The starting design is a helical minibinder of 92 residues, and its target is a carboxymuconolactone decarboxylase-like domain-containing protein. Every structure and binding outcome described here comes from computer prediction, with nothing measured in a laboratory.

Target sequence: MTARLDYAAQSPELFKKLGVYSHAAHTASIEGAIIDLVNIRASQLNGCGFCLDMHVKEATLRGERPLRLHHLAAWRESTLFSPRERACLAWTEVLTQLPAQGVPDELYARVRGPLSDQEMVDLTHAVMAINAWNRANVAFRTTPGTLDTAFGLDKAGLA

Starting design: MTYEEVIEEFREVARELRDKAGGKYDDFFDDFDKFLDRLYDGDDDALDDFMDKLEKAEELNDPLFLLFFIAFLRYFRLLIELRKERKKKKEQ

Here is the predicted structure of the unmutated complex.
Amino acid sequence: MTARLDYAAQSPELFKKLGVYSHAAHTASIEGAIIDLVNIRASQLNGCGFCLDMHVKEATLRGERPLRLHHLAAWRESTLFSPRERACLAWTEVLTQLPAQGVPDELYARVRGPLSDQEMVDLTHAVMAINAWNRANVAFRTTPGTLDTAFGLDKAGLA
Amino acid sequence: MTYEEVIEEFREVARELRDKAGGKYDDFFDDFDKFLDRLYDGDDDALDDFMDKLEKAEELNDPLFLLFFIAFLRYFRLLIELRKERKKKKEQ
Repeated sequence: MTARLDYAAQSPELFKKLGVYSHAAHTASIEGAIIDLVNIRASQLNGCGFCLDMHVKEATLRGERPLRLHHLAAWRESTLFSPRERACLAWTEVLTQLPAQGVPDELYARVRGPLSDQEMVDLTHAVMAINAWNRANVAFRTTPGTLDTAFGLDKAGLA
Repeated sequence: MTYEEVIEEFREVARELRDKAGGKYDDFFDDFDKFLDRLYDGDDDALDDFMDKLEKAEELNDPLFLLFFIAFLRYFRLLIELRKERKKKKEQ
């Protein structure tokens, strides 16, 4: 569990550009509570402990129901997610674990139902952004929770 | 938290980072304080104006400054969400 390079310190301009893109993607047309679910689910799938720790704390501060977070890894079997949330989660999963043959037409059609054209595109950027963060933090083994004070996340009371 | 409470919490985080910087980035932090004053006064353009400045600011590439950038991402998201809620209530 030894952290690797501090990638933000080594290339701060690239870190800043990713941050600005990520902010834009996560404040577009998809509501913040769903963005929390997207970020957590992608982080679970990519095994990113830093991002998972951060986004669970953010969701908690927003007032997210803990049982929904516990159900998230098995959301298909849960009754706690709306059709809109289920569409966003399905899209998150298929883009995070992108099949070699691409996205099946039937899956695309199902996800399209609850989302406007703009929302579909904005959601895609939101999934891309969290996947970029996941990849960086997994590659460089960023320690979960180390930035809690700077983010105000210690106020979630989960440590 | 209210919009104003988020602004004041963000100001406190920035003040702590400014103190750690020892005067190195005083011009940037002066601009940031003016940005927060505009937000507190209800200037809807302030968020967009500061984002433009942030995208152009080379001082945020300094490793000592990255904690502020990280905190900025969180607080700015909260402010954007609260601004959207205020606009929805006005359109009812």

The binder lays its fourth helix along the target. There, binder L66, F69, I70, L73 and F76 cover a surface that includes target F15, G19, V20, H23 and F151. Binder R74 reaches target F151, while binder R77 and E81 meet a charged patch formed by target D36, E58 and R62. The third helix and the following loop touch the target between P12 and H23, and E9 on the first helix forms a salt bridge with target K155.

Each mutant is built from the working design, the best one so far, and compared with it. Edits always name binder residues.

What happens with N61A+F69N+A71G+R74F? The predicted effect is strongly negative, and the mutant has no reliable pose. Before the edits, N61 hydrogen-bonds to target E13, F69 lies against target F15, K16, G19 and V20, and R74 hydrogen-bonds to the backbone of target F151. The new side chains cannot make those bonds or cover as much surface, and glycine tends to loosen a helix. Any of these could contribute.

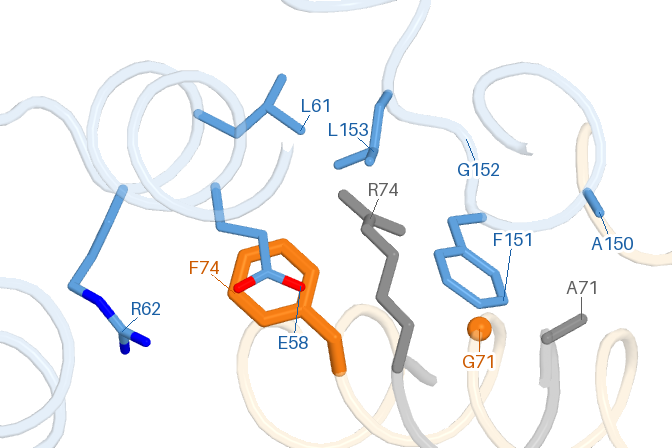
R74F and A71G near target E58, R62, A150 and F151, with old side chains in gray, new ones in orange and target residues in blue. Each close-up shows one of several predicted models, with close polar atoms joined by dashes; the description keeps to bonds found in a majority of the models.

How does M51I fare on its own? It is predicted to diminish binding. M51, on the third helix, rests against target H23, and with isoleucine the complex cannot be placed with confidence. A plausible reading is that the long, flexible methionine fits this spot more easily than a shorter, branched side chain.

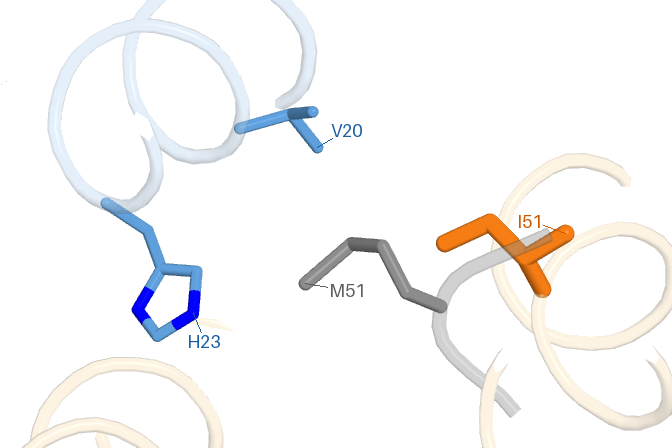
M51I beside target V20 and H23, with the mutant laid onto the earlier design's pose.

What about E55Q+A71W? A large loss is predicted, again without a dependable pose. E55 touches target V20 and bonds to target K16 through its own backbone, which glutamine could also do. A71 only grazes target A150 and F151, and tryptophan may be too bulky there, although the paired edits leave that unproven.

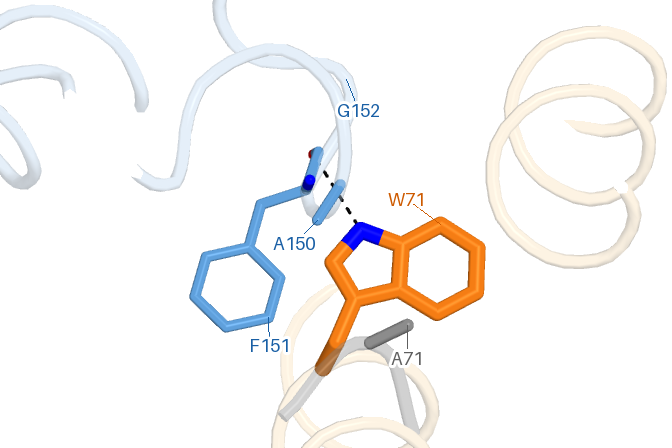
A71W next to target A150, F151 and G152.

Where does D52E+L67T+R74H+R77K take us? This mutant is predicted to bind better, and it becomes the working design. H74 retains arginine's contact and backbone hydrogen bond with target F151, and it now also lies against target E58 and hydrogen-bonds to it. K77 keeps the contact with target T27 and the salt bridge to target E58, while giving up arginine's links to target G32 and D36. Position 52 stays off the target, and position 67 hardly reaches it.

Elsewhere, hydrogen bonds from binder E55, N61 and K84 disappear. The histidine's new partner is an attractive explanation for the gain, but this mutant cannot divide the credit among its edits.

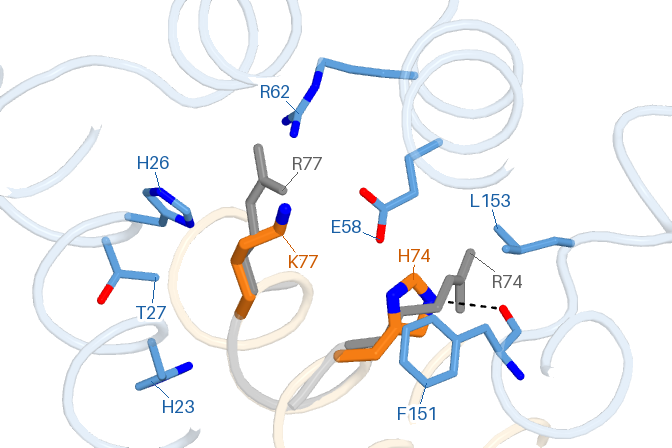
R77K and R74H among target T27, E58, R62 and F151.

Next, what does E16D+N61F+F69W+I80F do? It is predicted to diminish binding sharply, leaving no trustworthy pose. In the working design, binder E16 brushes target T149, N61 sits on target P12, F69 covers target K16, G19 and V20, and I80 lightly touches target H23 and T27. Larger aromatic rings at 61, 69 and 80 may together crowd the interface.

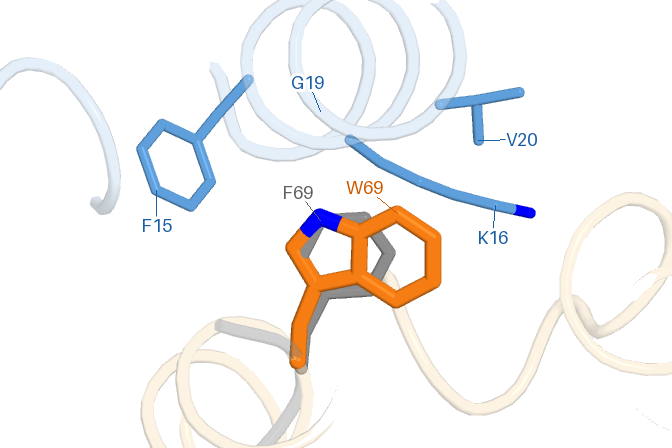
F69W beside target F15, K16, G19 and V20.

What if the only edit is H74F? The predicted effect is negative. Phenylalanine still lies against target E58 and F151 and even reaches target L153, but it cannot form histidine's hydrogen bonds to target E58 and the F151 backbone. Binder E58 also ends up near the like-charged target E13, while binder K84 regains a bond to the target T27 backbone. Since the edit stands alone, we can infer that position 74 benefits from polar atoms as well as a ring.

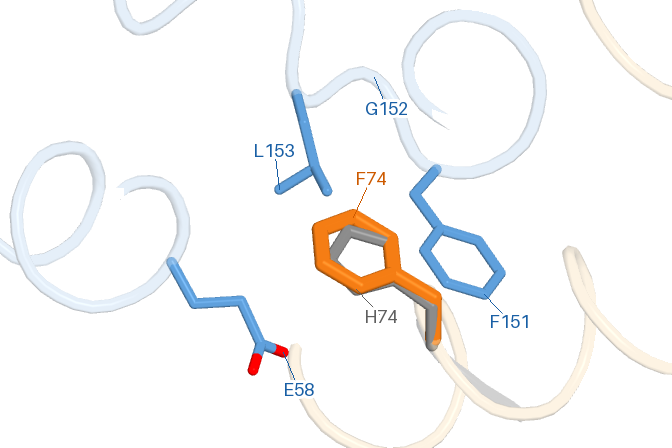
H74F near target E58, F151, G152 and L153.

How does E16H+I70Y compare? The mutant is predicted to bind worse. Binder position 16 loses its faint touch on target T149, and Y70 meets the same target residues as I70 did: F15, L147 and F151. Hydrogen bonds from binder E55 and K84 actually return, so the contacts do not explain the loss well. Tyrosine's bulk and hydroxyl may be a poor match for this greasy patch.

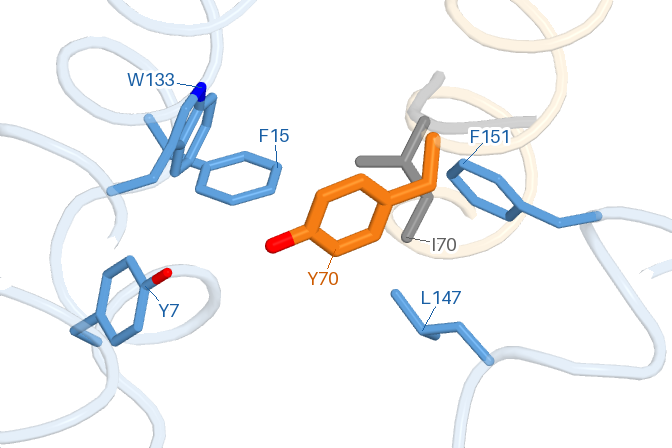
I70Y among target F15, W133, L147 and F151.

What comes of A71V+K77N? The result is a predicted loss, with the pose left uncertain. A71 sits against target A150, where a branched valine needs more room. K77 lies on target T27 and pairs with target E58, and the shorter, neutral asparagine cannot supply that salt bridge. Either edit could be responsible.

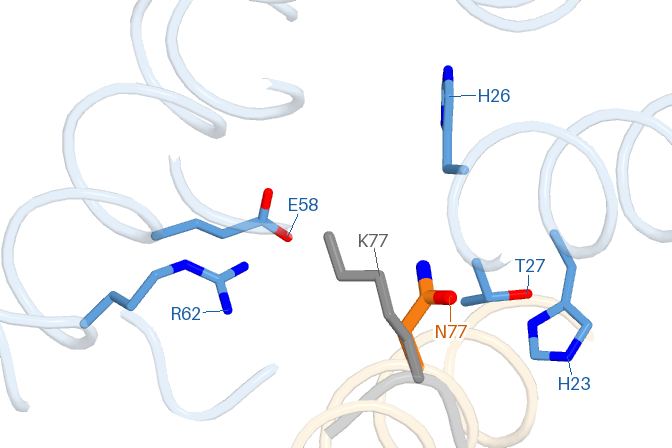
K77N near target H23, T27, E58 and R62.

And L17F+K84R? These edits are predicted to boost binding, and both enter the working design. L17, on the first helix, has no lasting contact with the target, whereas F17 reaches target A150. At the far end of the fourth helix, K84 only skims target T27 and A28, while R84 hydrogen-bonds to the T27 backbone. Arginine's broad tip is well suited to backbone carbonyls. Binder F69 slips off target V20, but the added contacts, singly or together, seem to outweigh that.

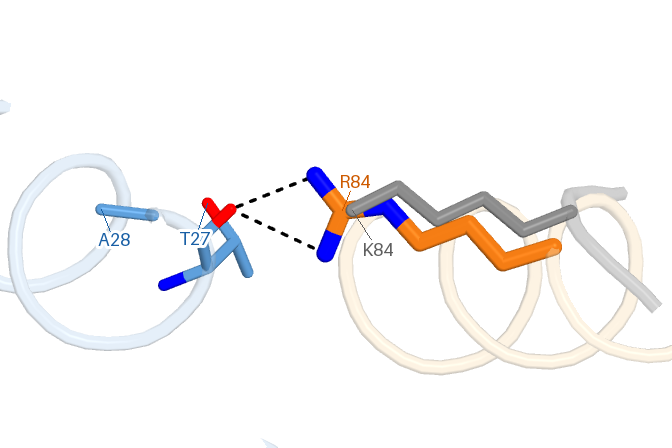
K84R beside target T27 and A28.

What does the single edit Y75W bring? It brings a predicted gain and is carried forward. Y75 makes only glancing contact with target A150, F151 and G152. W75 settles against F151 and G152 and hydrogen-bonds to the A150 backbone, while binder I70 picks up target W133. Tryptophan offers a wide flat face with a hydrogen-bond donor built into the ring, and that combination probably suits this stretch of exposed backbone.

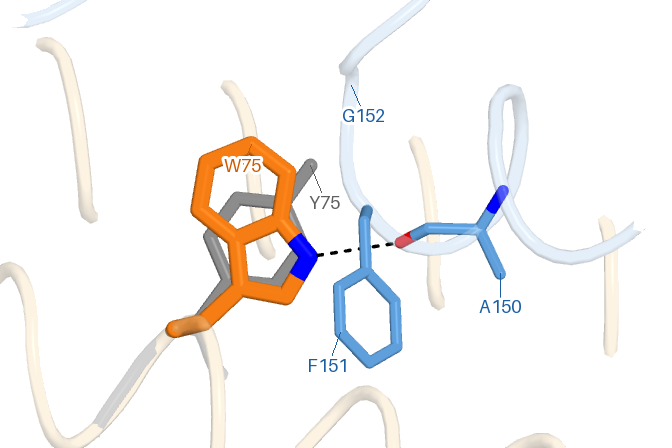
Y75W next to target A150, F151 and G152.

How does the design respond to E9H+I80M+E81Y+R84K? Predicted binding falls steeply, and no convincing pose emerges. The edits remove the acids that pair with target K155 and R62, namely E9 and E81. They also replace I80, which rests on target T27, and R84, which bonds to the backbone of target T27 and A28. Losing charge pairs at opposite ends of the interface is a likely cause, though not an isolated one.

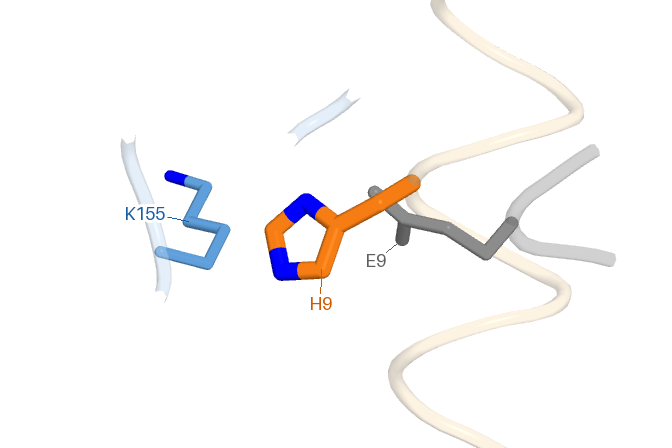
E9H beside target K155.

What should we expect from M51L+E81D? The mutant is predicted to bind much worse. M51 now rests on target V20, which leucine scarcely reaches. D81 keeps the salt bridge with target R62, but nearby binder K77 loses its bridge to target E58 and gains a contact with target H26. The shorter acid may disturb this charged cluster, and the weaker contact at 51 may add to the cost. Even edits that preserve chemical type can change which partners meet.

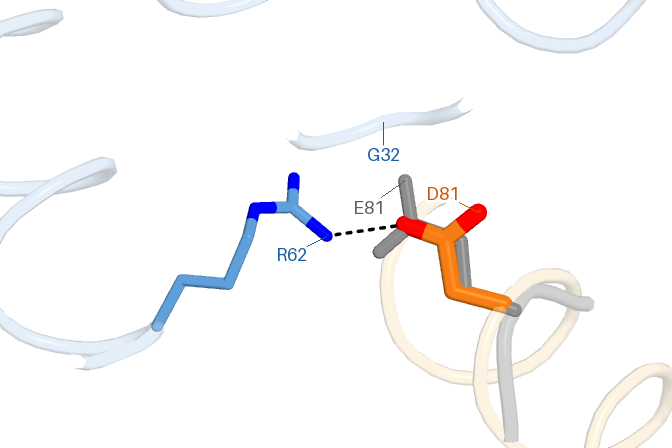
E81D near target G32 and R62.

What is the effect of D43E+K56P? It is a large predicted loss. Neither position holds a steady contact with the target, before or after. Yet binder N61 lets go of target P12 and K16, and binder L66 also leaves K16, although the backbone of binder E55 gains a bond to it. Proline lacks the backbone hydrogen a helix relies on, so P56 may distort the end of the third helix and shift the loop beyond it.

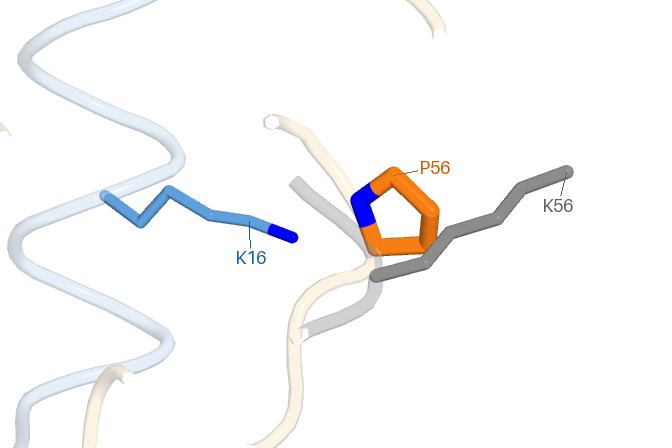
K56P near target K16.

How does F69M do alone? It is predicted to diminish binding. F69 at this stage lies against target K16, and methionine keeps that contact while adding target F15. However, binder N61 loses its contact with target P12 and its hydrogen bond to K16. The phenylalanine ring may help hold this region in shape, so a residue's own contacts tell only part of the story.

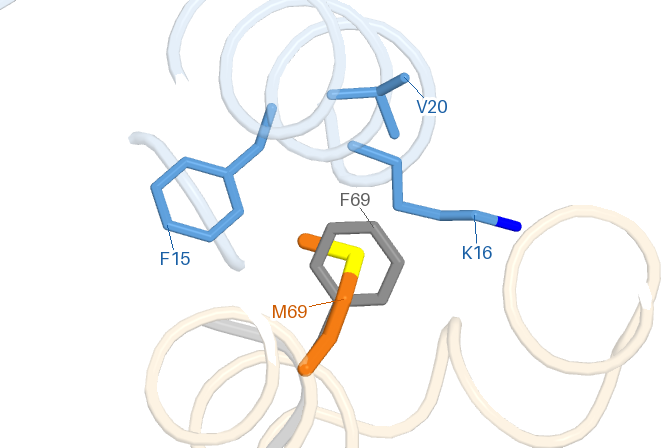
F69M beside target F15, K16 and V20.

What follows from F69A+L73M+F76L+K77R? The predicted effect is heavily negative, and the binder finds no well-defined position. Alanine strips away the ring on target K16, and leucine removes the one on target H23. L73, which lies on target G19 and H23, changes too, as does the lysine paired with target E58. Arginine at 77 made that pairing in the starting design, so the altered hydrophobic face is the likelier cause.

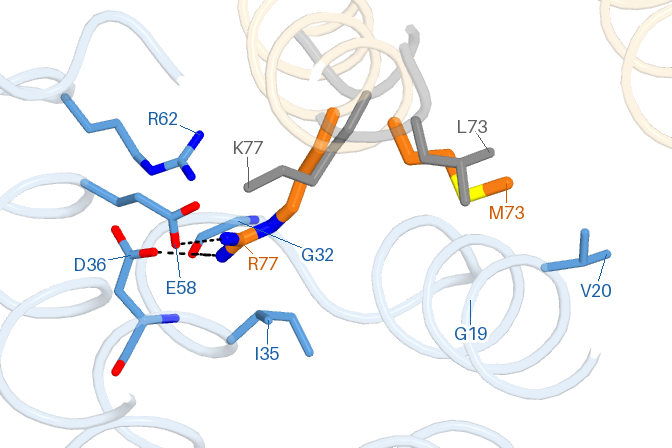
K77R and L73M among target G19, V20, D36, E58 and R62.

Now take P63Y+F69Q: what happens? Binding is predicted to be far weaker, with no settled pose. P63 barely reaches target A9, but it lies near the start of the fourth helix, where proline can help set the backbone. Glutamine replaces the ring on target K16 with a polar group. The loss agrees with the other edits at 69, though P63Y may share in it.

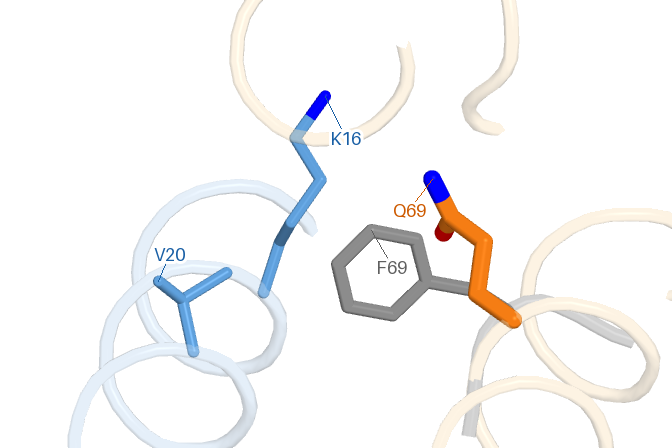
F69Q near target K16 and V20.

What about A57P+F69M? Here the prediction is a large loss, and the pose is unreliable. A57, in the loop after the third helix, lightly touches target K16. F69M alone gives a smaller loss, so proline appears to add a penalty of its own, perhaps by restricting the loop beside that lysine.

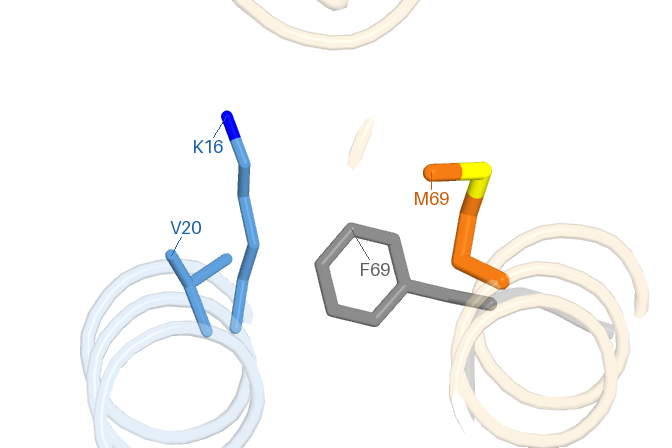
F69M next to target K16 and V20.

Where does D31H+A46L leave the design? It is predicted to bind better, and both edits are kept. Position 31 on the second helix and position 46 on the third make no steady target contact in either form. What changes is that the backbones of binder L54 and E55 now hydrogen-bond to target K16. The edits may adjust how the binder's helices sit together, but the contacts do not reveal how, or which edit matters.

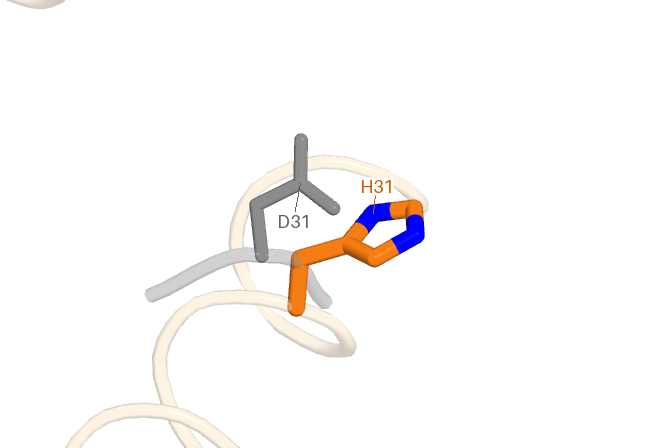
D31H, with no target residue close enough to be drawn.

This mutant is the best design overall. It carries L17F+D31H+A46L+D52E+L67T+R74H+Y75W+R77K+K84R, has a confidently modelled interface, and is predicted to bind far better than the starting design.

Final design: MTYEEVIEEFREVAREFRDKAGGKYDDFFDHFDKFLDRLYDGDDDLLDDFMEKLEKAEELNDPLFLTFFIAFLHWFKLLIELRRERKKKKEQ

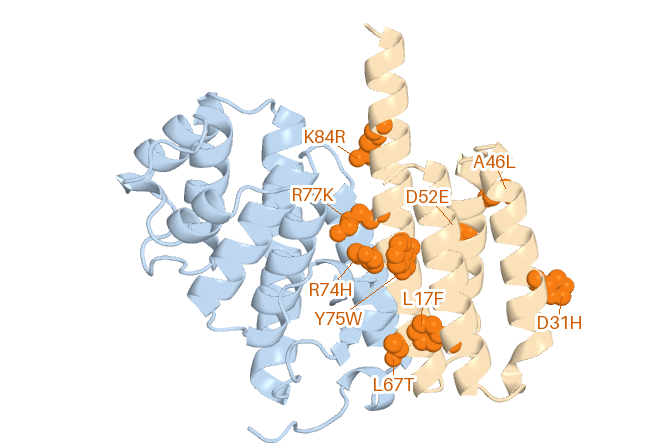
The whole final complex, with the target in pale blue, the binder in pale orange and side chains that differ from the start as orange spheres.

So what does this target want from a binder? The predictions favor a helix whose hydrophobic face, formed by binder L66, F69, I70, L73, F76 and I80, covers the target from around F15 to T27 and reaches target F151. Beside that face they favor rings that also hydrogen-bond: histidine at 74 for target E58 and the F151 backbone, and tryptophan at 75 for the target A150 backbone. Those choices, along with phenylalanine at 69 and methionine at 51, have the support of single edits.

With less certainty, the predictions favor a small residue at binder 71, phenylalanine at 17 against target A150, and arginine at 84 for the backbone of target T27 and A28. They also favor matched charges, with binder K77 facing target E58, binder E81 facing target R62, and binder E9 facing target K155. Target K16 is best left cradled by the binder backbone at 54, 55 and 57 and by binder N61. The changes to avoid, by these predictions, are proline at 56 or 57, replacing the ring at 69, a purely hydrophobic side chain at 74, and removing or shortening the charged partners.